# Minibinder edits at the surface of a deazaflavin-dependent oxidoreductase

The starting design is a helical minibinder of 93 residues, modelled against a nitroreductase family deazaflavin-dependent oxidoreductase from Ilumatobacter sp.

Target sequence: MPLPRVVARFNRRYTNRFIEPIVRRSAGFASVHHVGRRSGSEFRTPVNVFDLDGDLIVALTYGASADWVQNVLAGGAHVVRRGATMEIVDVAVVGRETAWPALPWFVRGALRVLRVREFARLRTAPGTAATTGP

Starting design: SEEERRRKFERLKRIFEELERELERIGAPRWFRRRLRRRARAFLRGLRIAGDLDPKYVIIIYGEFAEALRLARGDPEAKRRIRRLFREFEEAL

Folding the sequences together gives this model.
Amino acid sequence: MPLPRVVARFNRRYTNRFIEPIVRRSAGFASVHHVGRRSGSEFRTPVNVFDLDGDLIVALTYGASADWVQNVLAGGAHVVRRGATMEIVDVAVVGRETAWPALPWFVRGALRVLRVREFARLRTAPGTAATTGP
Amino acid sequence: SEEERRRKFERLKRIFEELERELERIGAPRWFRRRLRRRARAFLRGLRIAGDLDPKYVIIIYGEFAEALRLARGDPEAKRRIRRLFREFEEAL
């Protein structure tokens, strides 16, 4: 049974505060830097990333309608991975048949249990070596 | 129900405690055992406060089980016990 909308927002906030530092430092995760469509503010979203034919595959654990996904589709986003900045020059939502070969067995197992079926395929280009902030 | 959530939390806690004991028994590196403990505690804390599972953290825990299995690859009995714990973890989700 899905949680009520209000509880889901509250749960995500608390989970993110306690888990975010651990996720950010974990292998296989990167940070998507994106700009709010209305606010113009910058946001950083940790995502689980994998390599596929020079592109990046990101599991959409909250679905394609999540704010960060929508902000990336609107443009002006980049990925910071292993200290390197990569500009996002194209994005497409793909299914498991495209993404699955890029995933380790234990990731596939987790994503089955979580019922994650959608992925972002990001085409990237090299950006500046340093990000603007600390 | 509230009782079901409490049973789920306690079951997951026991699974992580047993996994840590198994890793100690097989001589897994101390840095890994400490990392597992921190990640298990954060997972359980998030579950208690939020009442739901963070998908990113489930993926992280799957990775910890995968590493535990790799560390146990020369010990068939340990591998069987860790596989059982992994199955129990999946069932508790």
């Amino acid at each position: 049974m899905p949680l009520p909308r209000v509880v889901a927002r509250f749960n995500r906030r608390y989970t993110n505060r306690f888990i975010e530092p651990i996720v950010r430092r974990s292998a296989g995760f990167a940070s998507v830097h994106h700009v709010g469509r209305r606010s113009g503010s910058e946001f950083r979203t940790p995502v689980n990333v994998f390599d596929l034919d020079g592109d990046l595959i990101v599991a959409l654990t909250y679905g394609a309608s999540a704010d960060w996904v929508q902000n990336v589709l609107a443009g002006g986003a980049h990925v910071v991975r292993r200290g390197a900045t990569m500009e996002i020059v194209d994005v497409a939502v793909v299914g498991r048949e495209t993404a699955w070969p890029a995933l380790p067995w234990f990731v596939r197992g987790a994503l089955r249990v979580l019922r994650v079926r959608e992925f972002a395929r990001l085409r990237t280009a090299p950006g500046t070596a340093a990000t603007t902030g600390p | 129900s509230e009782e079901e959530r409490r049973r789920k939390f306690e079951r997951l806690k026991r699974i992580f405690e047993e996994l840590e004991r198994e890793l100690e028994r097989i001589g897994a590196p101390r840095w890994f055992r400490r990392r597992l403990r921190r990640r298990a505690r954060a997972f359980l804390r998030g579950l208690r406060i939020a009442g739901d599972l963070d998908p990113k953290y489930v993926i992280i825990i799957y990775g910890e089980f995968a590493e535990a299995l790799r560390l146990a690859r020369g010990d068939p009995e340990a591998k069987r016990r860790i596989r059982r714990l992994f199955r129990e973890f999946e069932e508790a989700l």

Binder helix 2 and the following loop lie along the target's N-terminal helical stretch, around N11, Y14, F18 and I22. Binder helix 3 runs from the target's F29, T61 and Y62 across a largely hydrophobic surface between W105 and L114, whose edge also meets binder helix 4.

All structures and binding effects described here come from computation, not experiment. Each design is made from, and compared with, the best so far, called the working design. Edited positions belong to the binder, and the residues they contact belong to the target.

## The helix 3 face

The first design combines K56F, G63D and A66L. K56 lies against V23, F29 and P46, G63 grazes F106, and A66 sits on W105 and F106. The variant's predicted affinity for the target falls sharply, and no reliable pose emerges. Added bulk or a charge beside the target's aromatic rings could be responsible, but the edits cannot be separated.

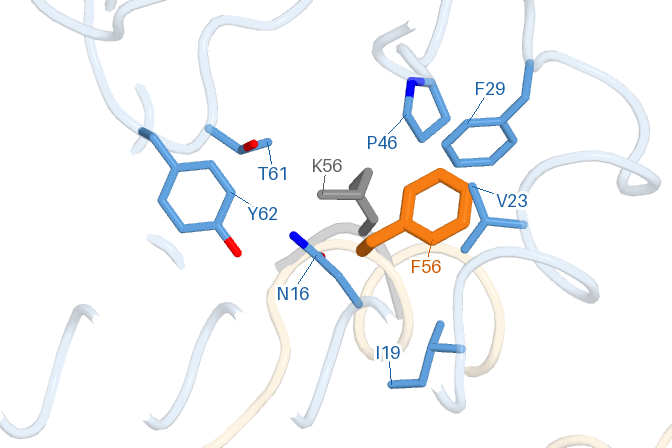
K56F laid onto the earlier pose near target V23, F29 and P46, with the old side chain gray, the new one orange and target residues blue. The close-ups each come from a single predicted structure, whose polar contacts are dashed; a bond that most other predictions lack is treated as absent in the text.

I60W enlarges an isoleucine that rests on V23 and F29. For this variant, binding probably deteriorates. The binder shifts and W60 only brushes F18. Binder V58 and L69 gain A110 and W105, respectively, while I59 loses L111. The indole is probably too large for the space the isoleucine fills.

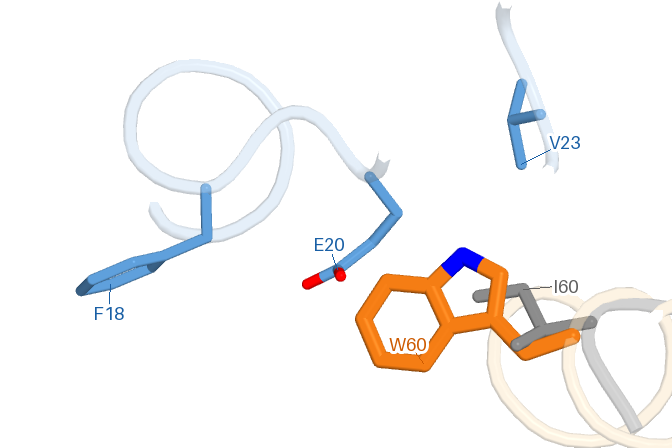
I60W near target F18, E20 and V23, with the old binder laid onto the new pose.

Y62V replaces the binder tyrosine covering F106, G109 and A110. The edit appears to impair predicted binding severely, leaving the binder's placement uncertain. Glycine and alanine offer a shallow patch suited to a flat ring, which a short, branched valine probably cannot cover.

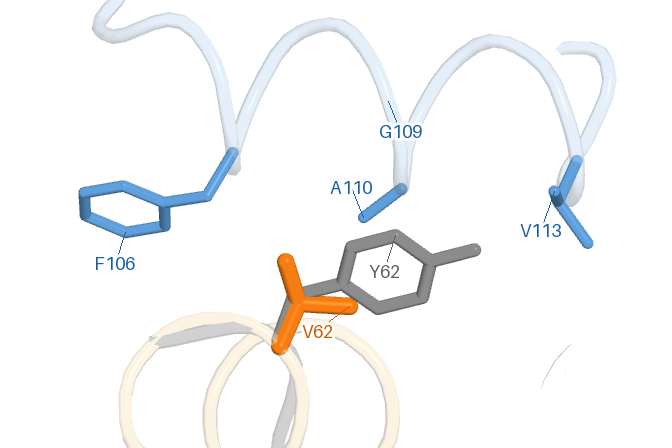
Y62V laid onto the earlier pose beside target F106, G109, A110 and V113.

P55L, K56F and Y62F come together. P55 contacts the target's T61, Y62 and L114, K56 meets V23, F29 and P46, and the binder's Y62 covers F106, G109 and A110. Modelled affinity decreases. L55 loses the target's Y62, F56 trades V23 for V47 and N48, and binder I59 gains N48. F62 keeps the tyrosine's partners, so the cost may lie at the start of helix 3, although no edit is isolated.

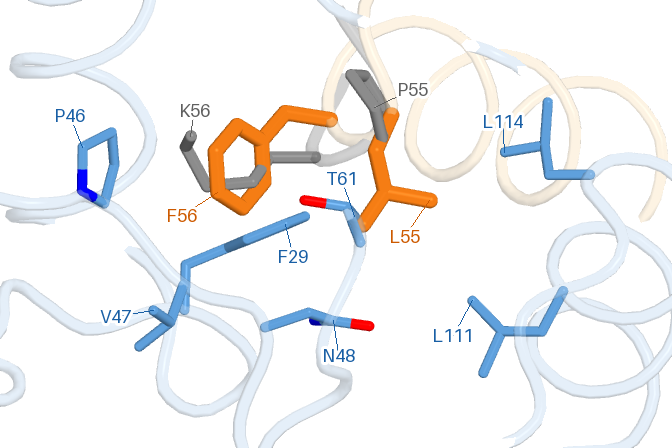
K56F and P55L among target F29, P46, V47, N48, T61 and L114.

## The loop and its flanking helices

D52Y alters a loop aspartate that touches L3. For this variant, predicted binding weakens. The pose shifts, and Y52 makes only glancing contact with the target's Y62. The ring seems to find no pocket to compensate for removing a small polar residue.

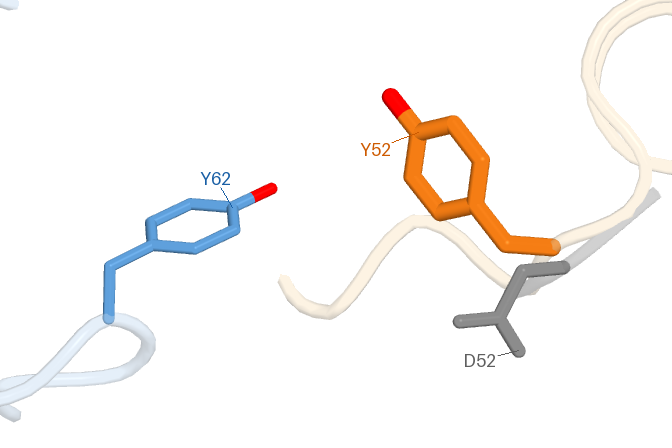
D52Y near target Y62, with the old binder laid onto the new pose.

A50L, D54P and P55V bracket the loop. A50 touches N11 and hydrogen-bonds to it through the backbone, D54 rests on I19, and P55 meets the target's T61, Y62 and L114. Together they appear to impair modelled binding greatly, and no dependable pose is found. Moving the proline may disrupt the entry into helix 3, where aspartate followed by proline is a common starting motif.

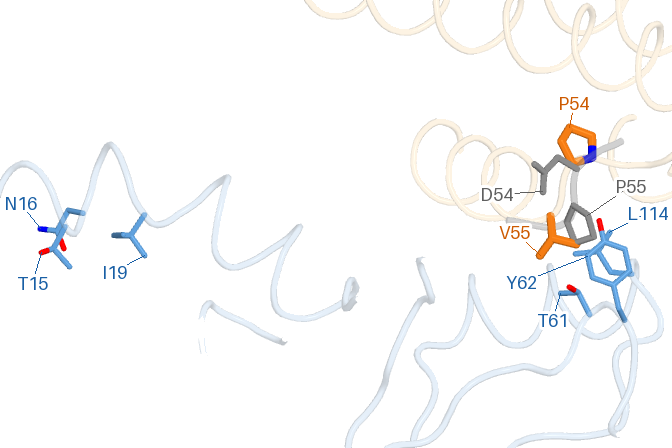
P55V and D54P near target T15, I19, T61, Y62 and L114.

K56R keeps the charge of the lysine beside V23, F29 and P46. The variant's computed affinity drops steeply. The binder adopts a different pose, with R56 against F29 and N48. The broad guanidinium group may not fit where lysine does.

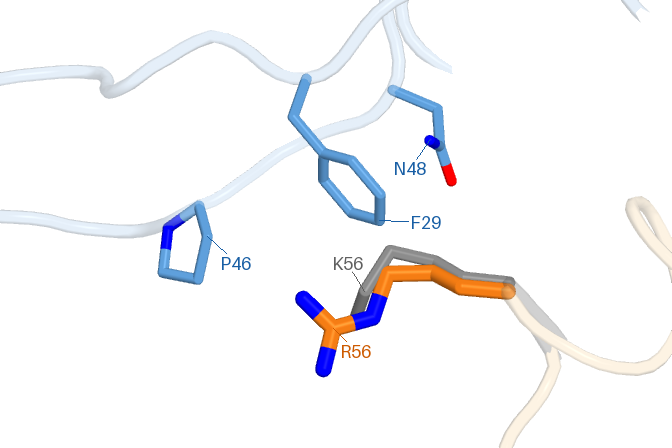
K56R near target F29, P46 and N48, with the old binder laid onto the new pose.

The next design carries R45N, G46I and E90D. R45 leans on F18, G46 has no consistent partner, and E90 skims V113. For this variant, binding probably deteriorates greatly, with no trustworthy pose. Asparagine and aspartate are weaker helix formers than the residues they replace, and isoleucine may crowd helix 2, but the cause is unresolved.

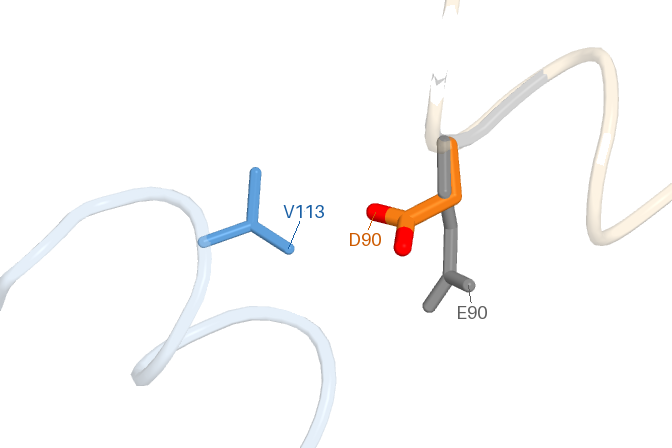
E90D laid onto the earlier pose beside target V113.

D54L and A66V change the aspartate on I19 and the alanine on W105 and F106. The pair appears to impair predicted binding severely, and the complex cannot be modelled with confidence. Leucine cannot cap helix 3 as aspartate might, and valine may crowd the target's rings.

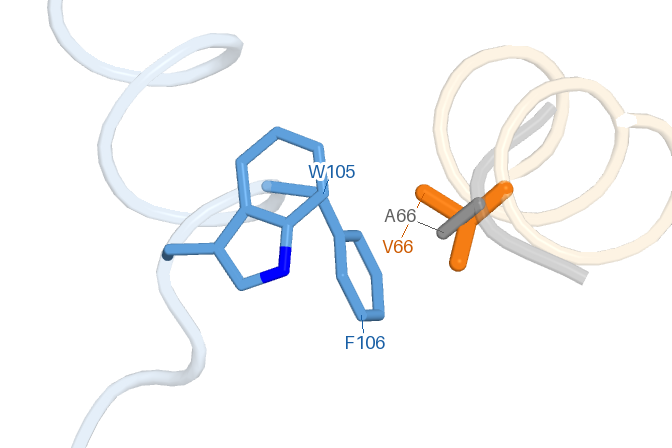
A66V beside target W105 and F106.

Y57K and L69H replace a tyrosine lying on I19 and I22 and a leucine at the fringe of W105. Predicted affinity decreases greatly. In a different pose, H69 meets W105 while K57 finds no steady partner. A charged side chain is plausibly a poor match for the target's isoleucines.

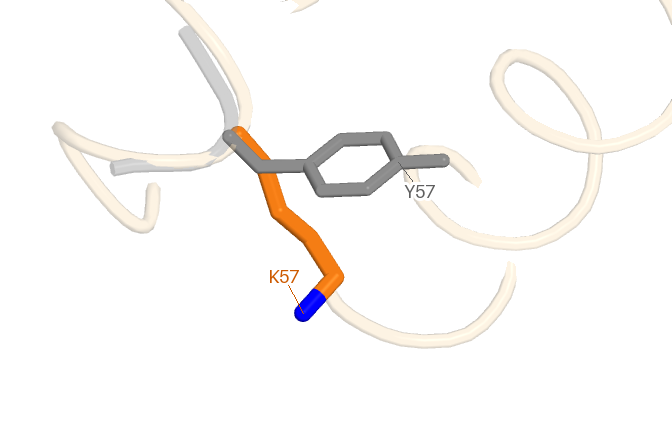
Y57K with the old binder laid onto the new pose and no target residue close enough to draw.

## Helix 2 and the target's N-terminal stretch

A42P, R45E and A50F all fall in helix 2. A42 grazes I22, R45 contacts F18, and A50 meets N11. For this variant, binding probably improves, and it becomes the working design. P42 rests on F18, E45 on Y14, and F50 spreads across V7, F10, N11 and Y14. Binder D52 gains A8 and a backbone hydrogen bond to N11, while D54 hydrogen-bonds to T15. Burying a ring among the target's aromatics is a plausible benefit, though the edits share the credit.

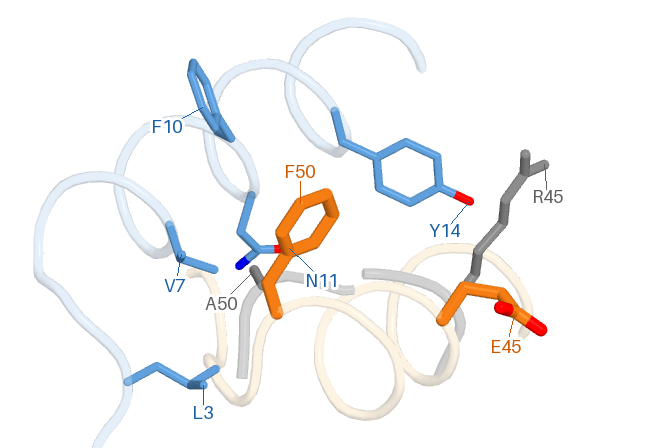
A50F and R45E near target V7, F10, N11 and Y14, with the old binder laid onto the new pose.

G51M and G63I add side chains to a loop glycine with no regular partner and a helix 3 glycine that skims F106. They appear to impair modelled binding greatly. M51 remains unengaged, I63 meets F106, and binder I60 gains I19, but E45 loses Y14 and D52 loses A8 and its bond to N11. The loop may need glycine's flexibility, or I63 may wedge the surfaces apart.

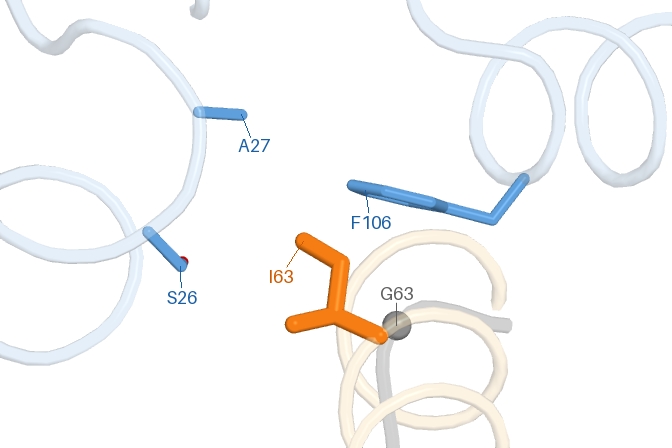
G63I beside target S26, A27 and F106.

R39Y and E90L change residues that rest on I22 and graze V113, respectively. The variant's expected affinity falls sharply. Both new residues keep those contacts, while binder F86 loses W105. These modest changes do not explain so large an effect.

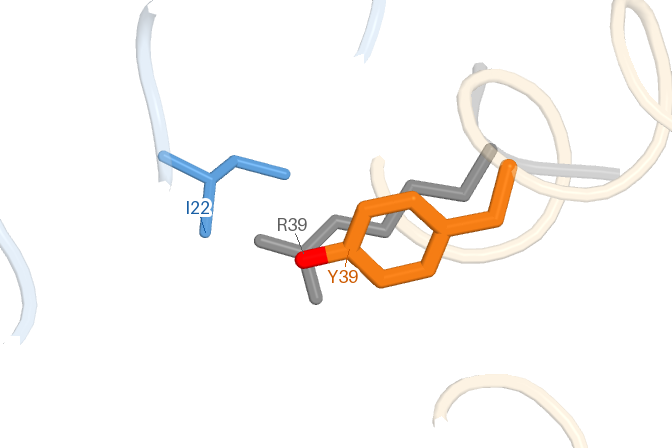
R39Y beside target I22.

## Aromatic contacts and the loop

Y62E and E90M replace the binder's ring over F106, G109 and A110 and its glutamate near V113. For this variant, predicted binding deteriorates severely, and no credible pose remains. As with Y62V, losing the ring is a likely cause, here compounded by a charge on a nonpolar patch.

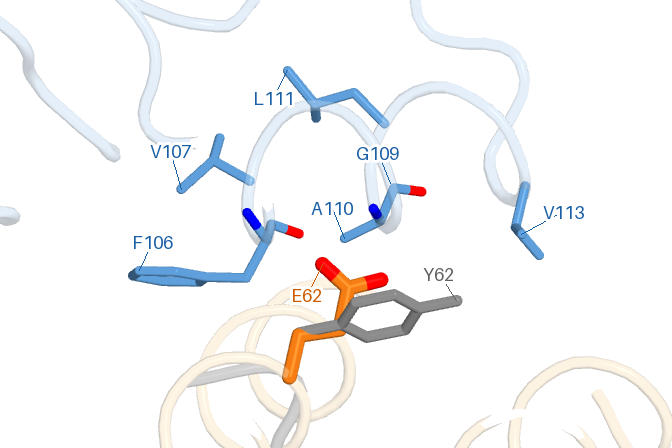
Y62E laid onto the earlier pose near target F106, G109, A110 and V113.

D52P, Y57A and F86S are combined. D52 contacts A8 and N11, Y57 covers T15, F18 and I19, and F86 meets W105. The edits appear to impair computed binding greatly. P52 and S86 disengage and A57 just reaches I19, with other contacts rearranging nearby. Proline lacks a backbone NH for hydrogen bonding, and removing both rings probably leaves hydrophobic target surface uncovered.

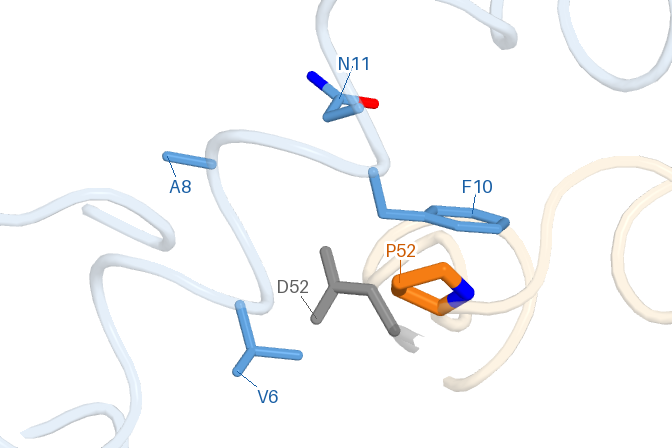
D52P near target V6, A8, F10 and N11.

P42L replaces the proline resting on F18. Predicted affinity decreases. L42 only brushes I22. Binder R39 exchanges its I22 contact for a hydrogen bond to S26, E45 loses Y14, and F50 loses F10. Proline may shape helix 2 so that it follows the target more closely.

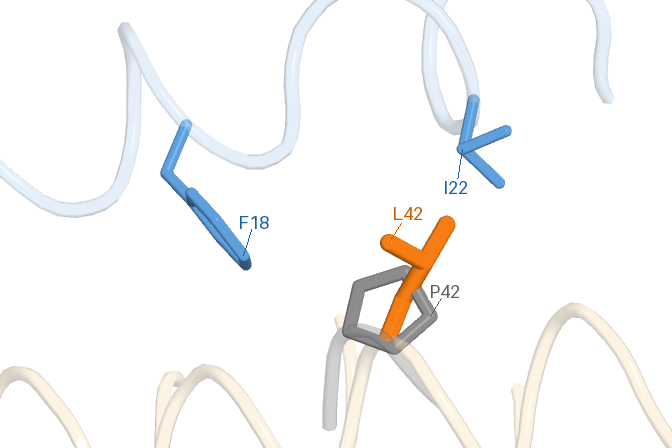
P42L near target F18 and I22, with the old binder laid onto the new pose.

L53F, I59M and Y62F alter a leucine grazing N11, an isoleucine on N48 and L111, and the tyrosine over F106, G109 and A110. For this variant, binding probably deteriorates. F53 stays peripheral, M59 trades N48 for A110, and F62 loses F106. Binder E45 and D52 also lose contacts, suggesting a generally looser fit that cannot be assigned to one edit.

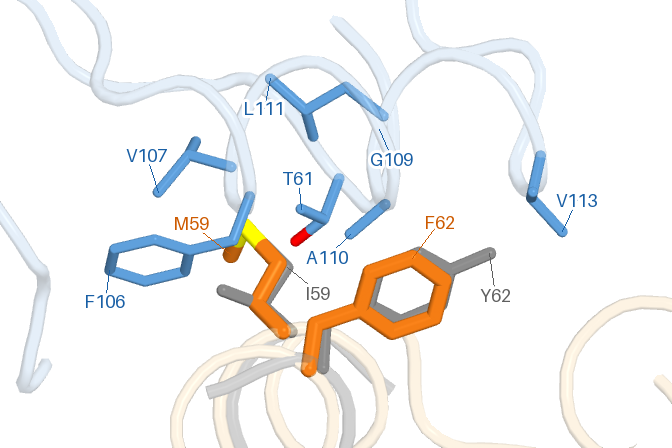
I59M and Y62F near target F106, G109, A110 and L111.

## The surface around target I22 and F29

R39H and Y57M replace the arginine on I22 and the tyrosine on T15, F18 and I19. The pair appears to improve predicted binding and is carried into the working design. H39 keeps I22, and M57 settles on I19 and I22. Binder P42 moves from F18 to I22, and K56 and I59 gain F29, while E45 loses Y14 and D52 loses A8. Flexible, nonpolar methionine may suit the target's isoleucines, though its effect is not separable from that of H39.

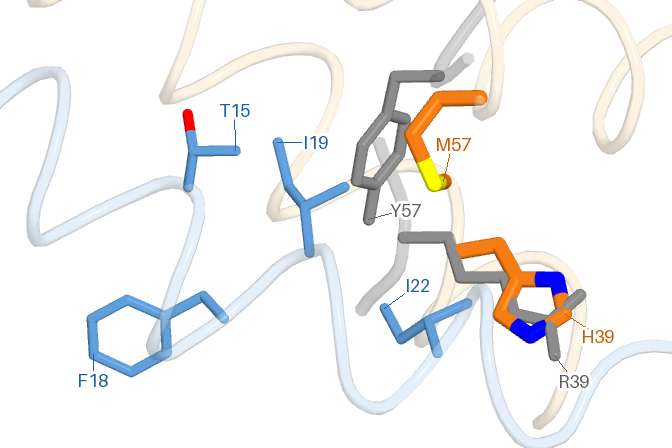
Y57M and R39H near target T15, F18, I19 and I22.

K56N shortens the lysine lying against V23, F29 and P46. The variant's predicted affinity increases, and the edit is kept. N56 retains V23 and F29 and hydrogen-bonds to T61. Binder D54 gains a hydrogen bond to the target's Y62, while I59 loses F29. A compact, neutral, polar residue seems to suit this site, consistent with the poorer predictions for arginine and for both designs containing F56.

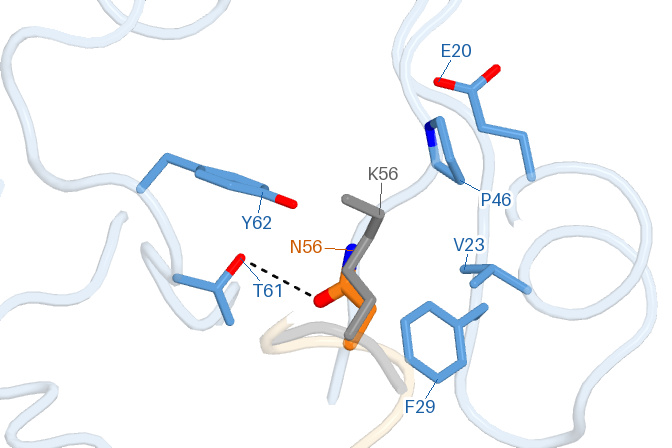
K56N among target V23, F29, P46, T61 and Y62.

## The resulting interface

The best design overall carries R39H, A42P, R45E, A50F, K56N and Y57M. It is predicted to bind far better than the starting design, with a confidently modelled interface.

Final design: SEEERRRKFERLKRIFEELERELERIGAPRWFRRRLRRHARPFLEGLRIFGDLDPNMVIIIYGEFAEALRLARGDPEAKRRIRRLFREFEEAL

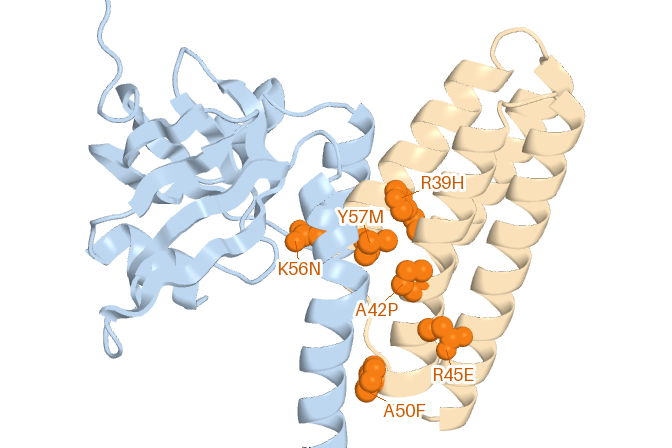
The whole final complex, with the target pale blue, the binder pale orange and side chains that differ from the start as orange spheres.

The predictions favor a binder that covers both hydrophobic regions of this target and makes short polar contacts between them. Along the target's N-terminal stretch, binder F50 lies on F10, N11 and Y14, M57 covers I19 and I22, and H39 and P42 meet I22, with P42 also bonding to Y14 through its backbone. These residues arrived in groups, and only proline's advantage over leucine is isolated.

At the center, the predictions favor small polar residues: binder D52, D54 and N56 hydrogen-bond to the target's N11, Y62 and T61, respectively. Binder P55, V58, I59 and I60 supply compact nonpolar packing around them. In the other hydrophobic region, the favored arrangement is a ring at binder position 62, preferably tyrosine, over F106, G109 and A110, with A66 and F86 against W105 and L93 on V113.

The predictions argue against bulky replacements at binder positions 52, 56 and 60 and against removing the ring at 62. Less certainly, because the edits were combined, they disfavor enlarging G63 or A66 and placing a charge at 57. Binder R38 remains close to the like-charged target R25, a possible repulsion that these designs leave untested.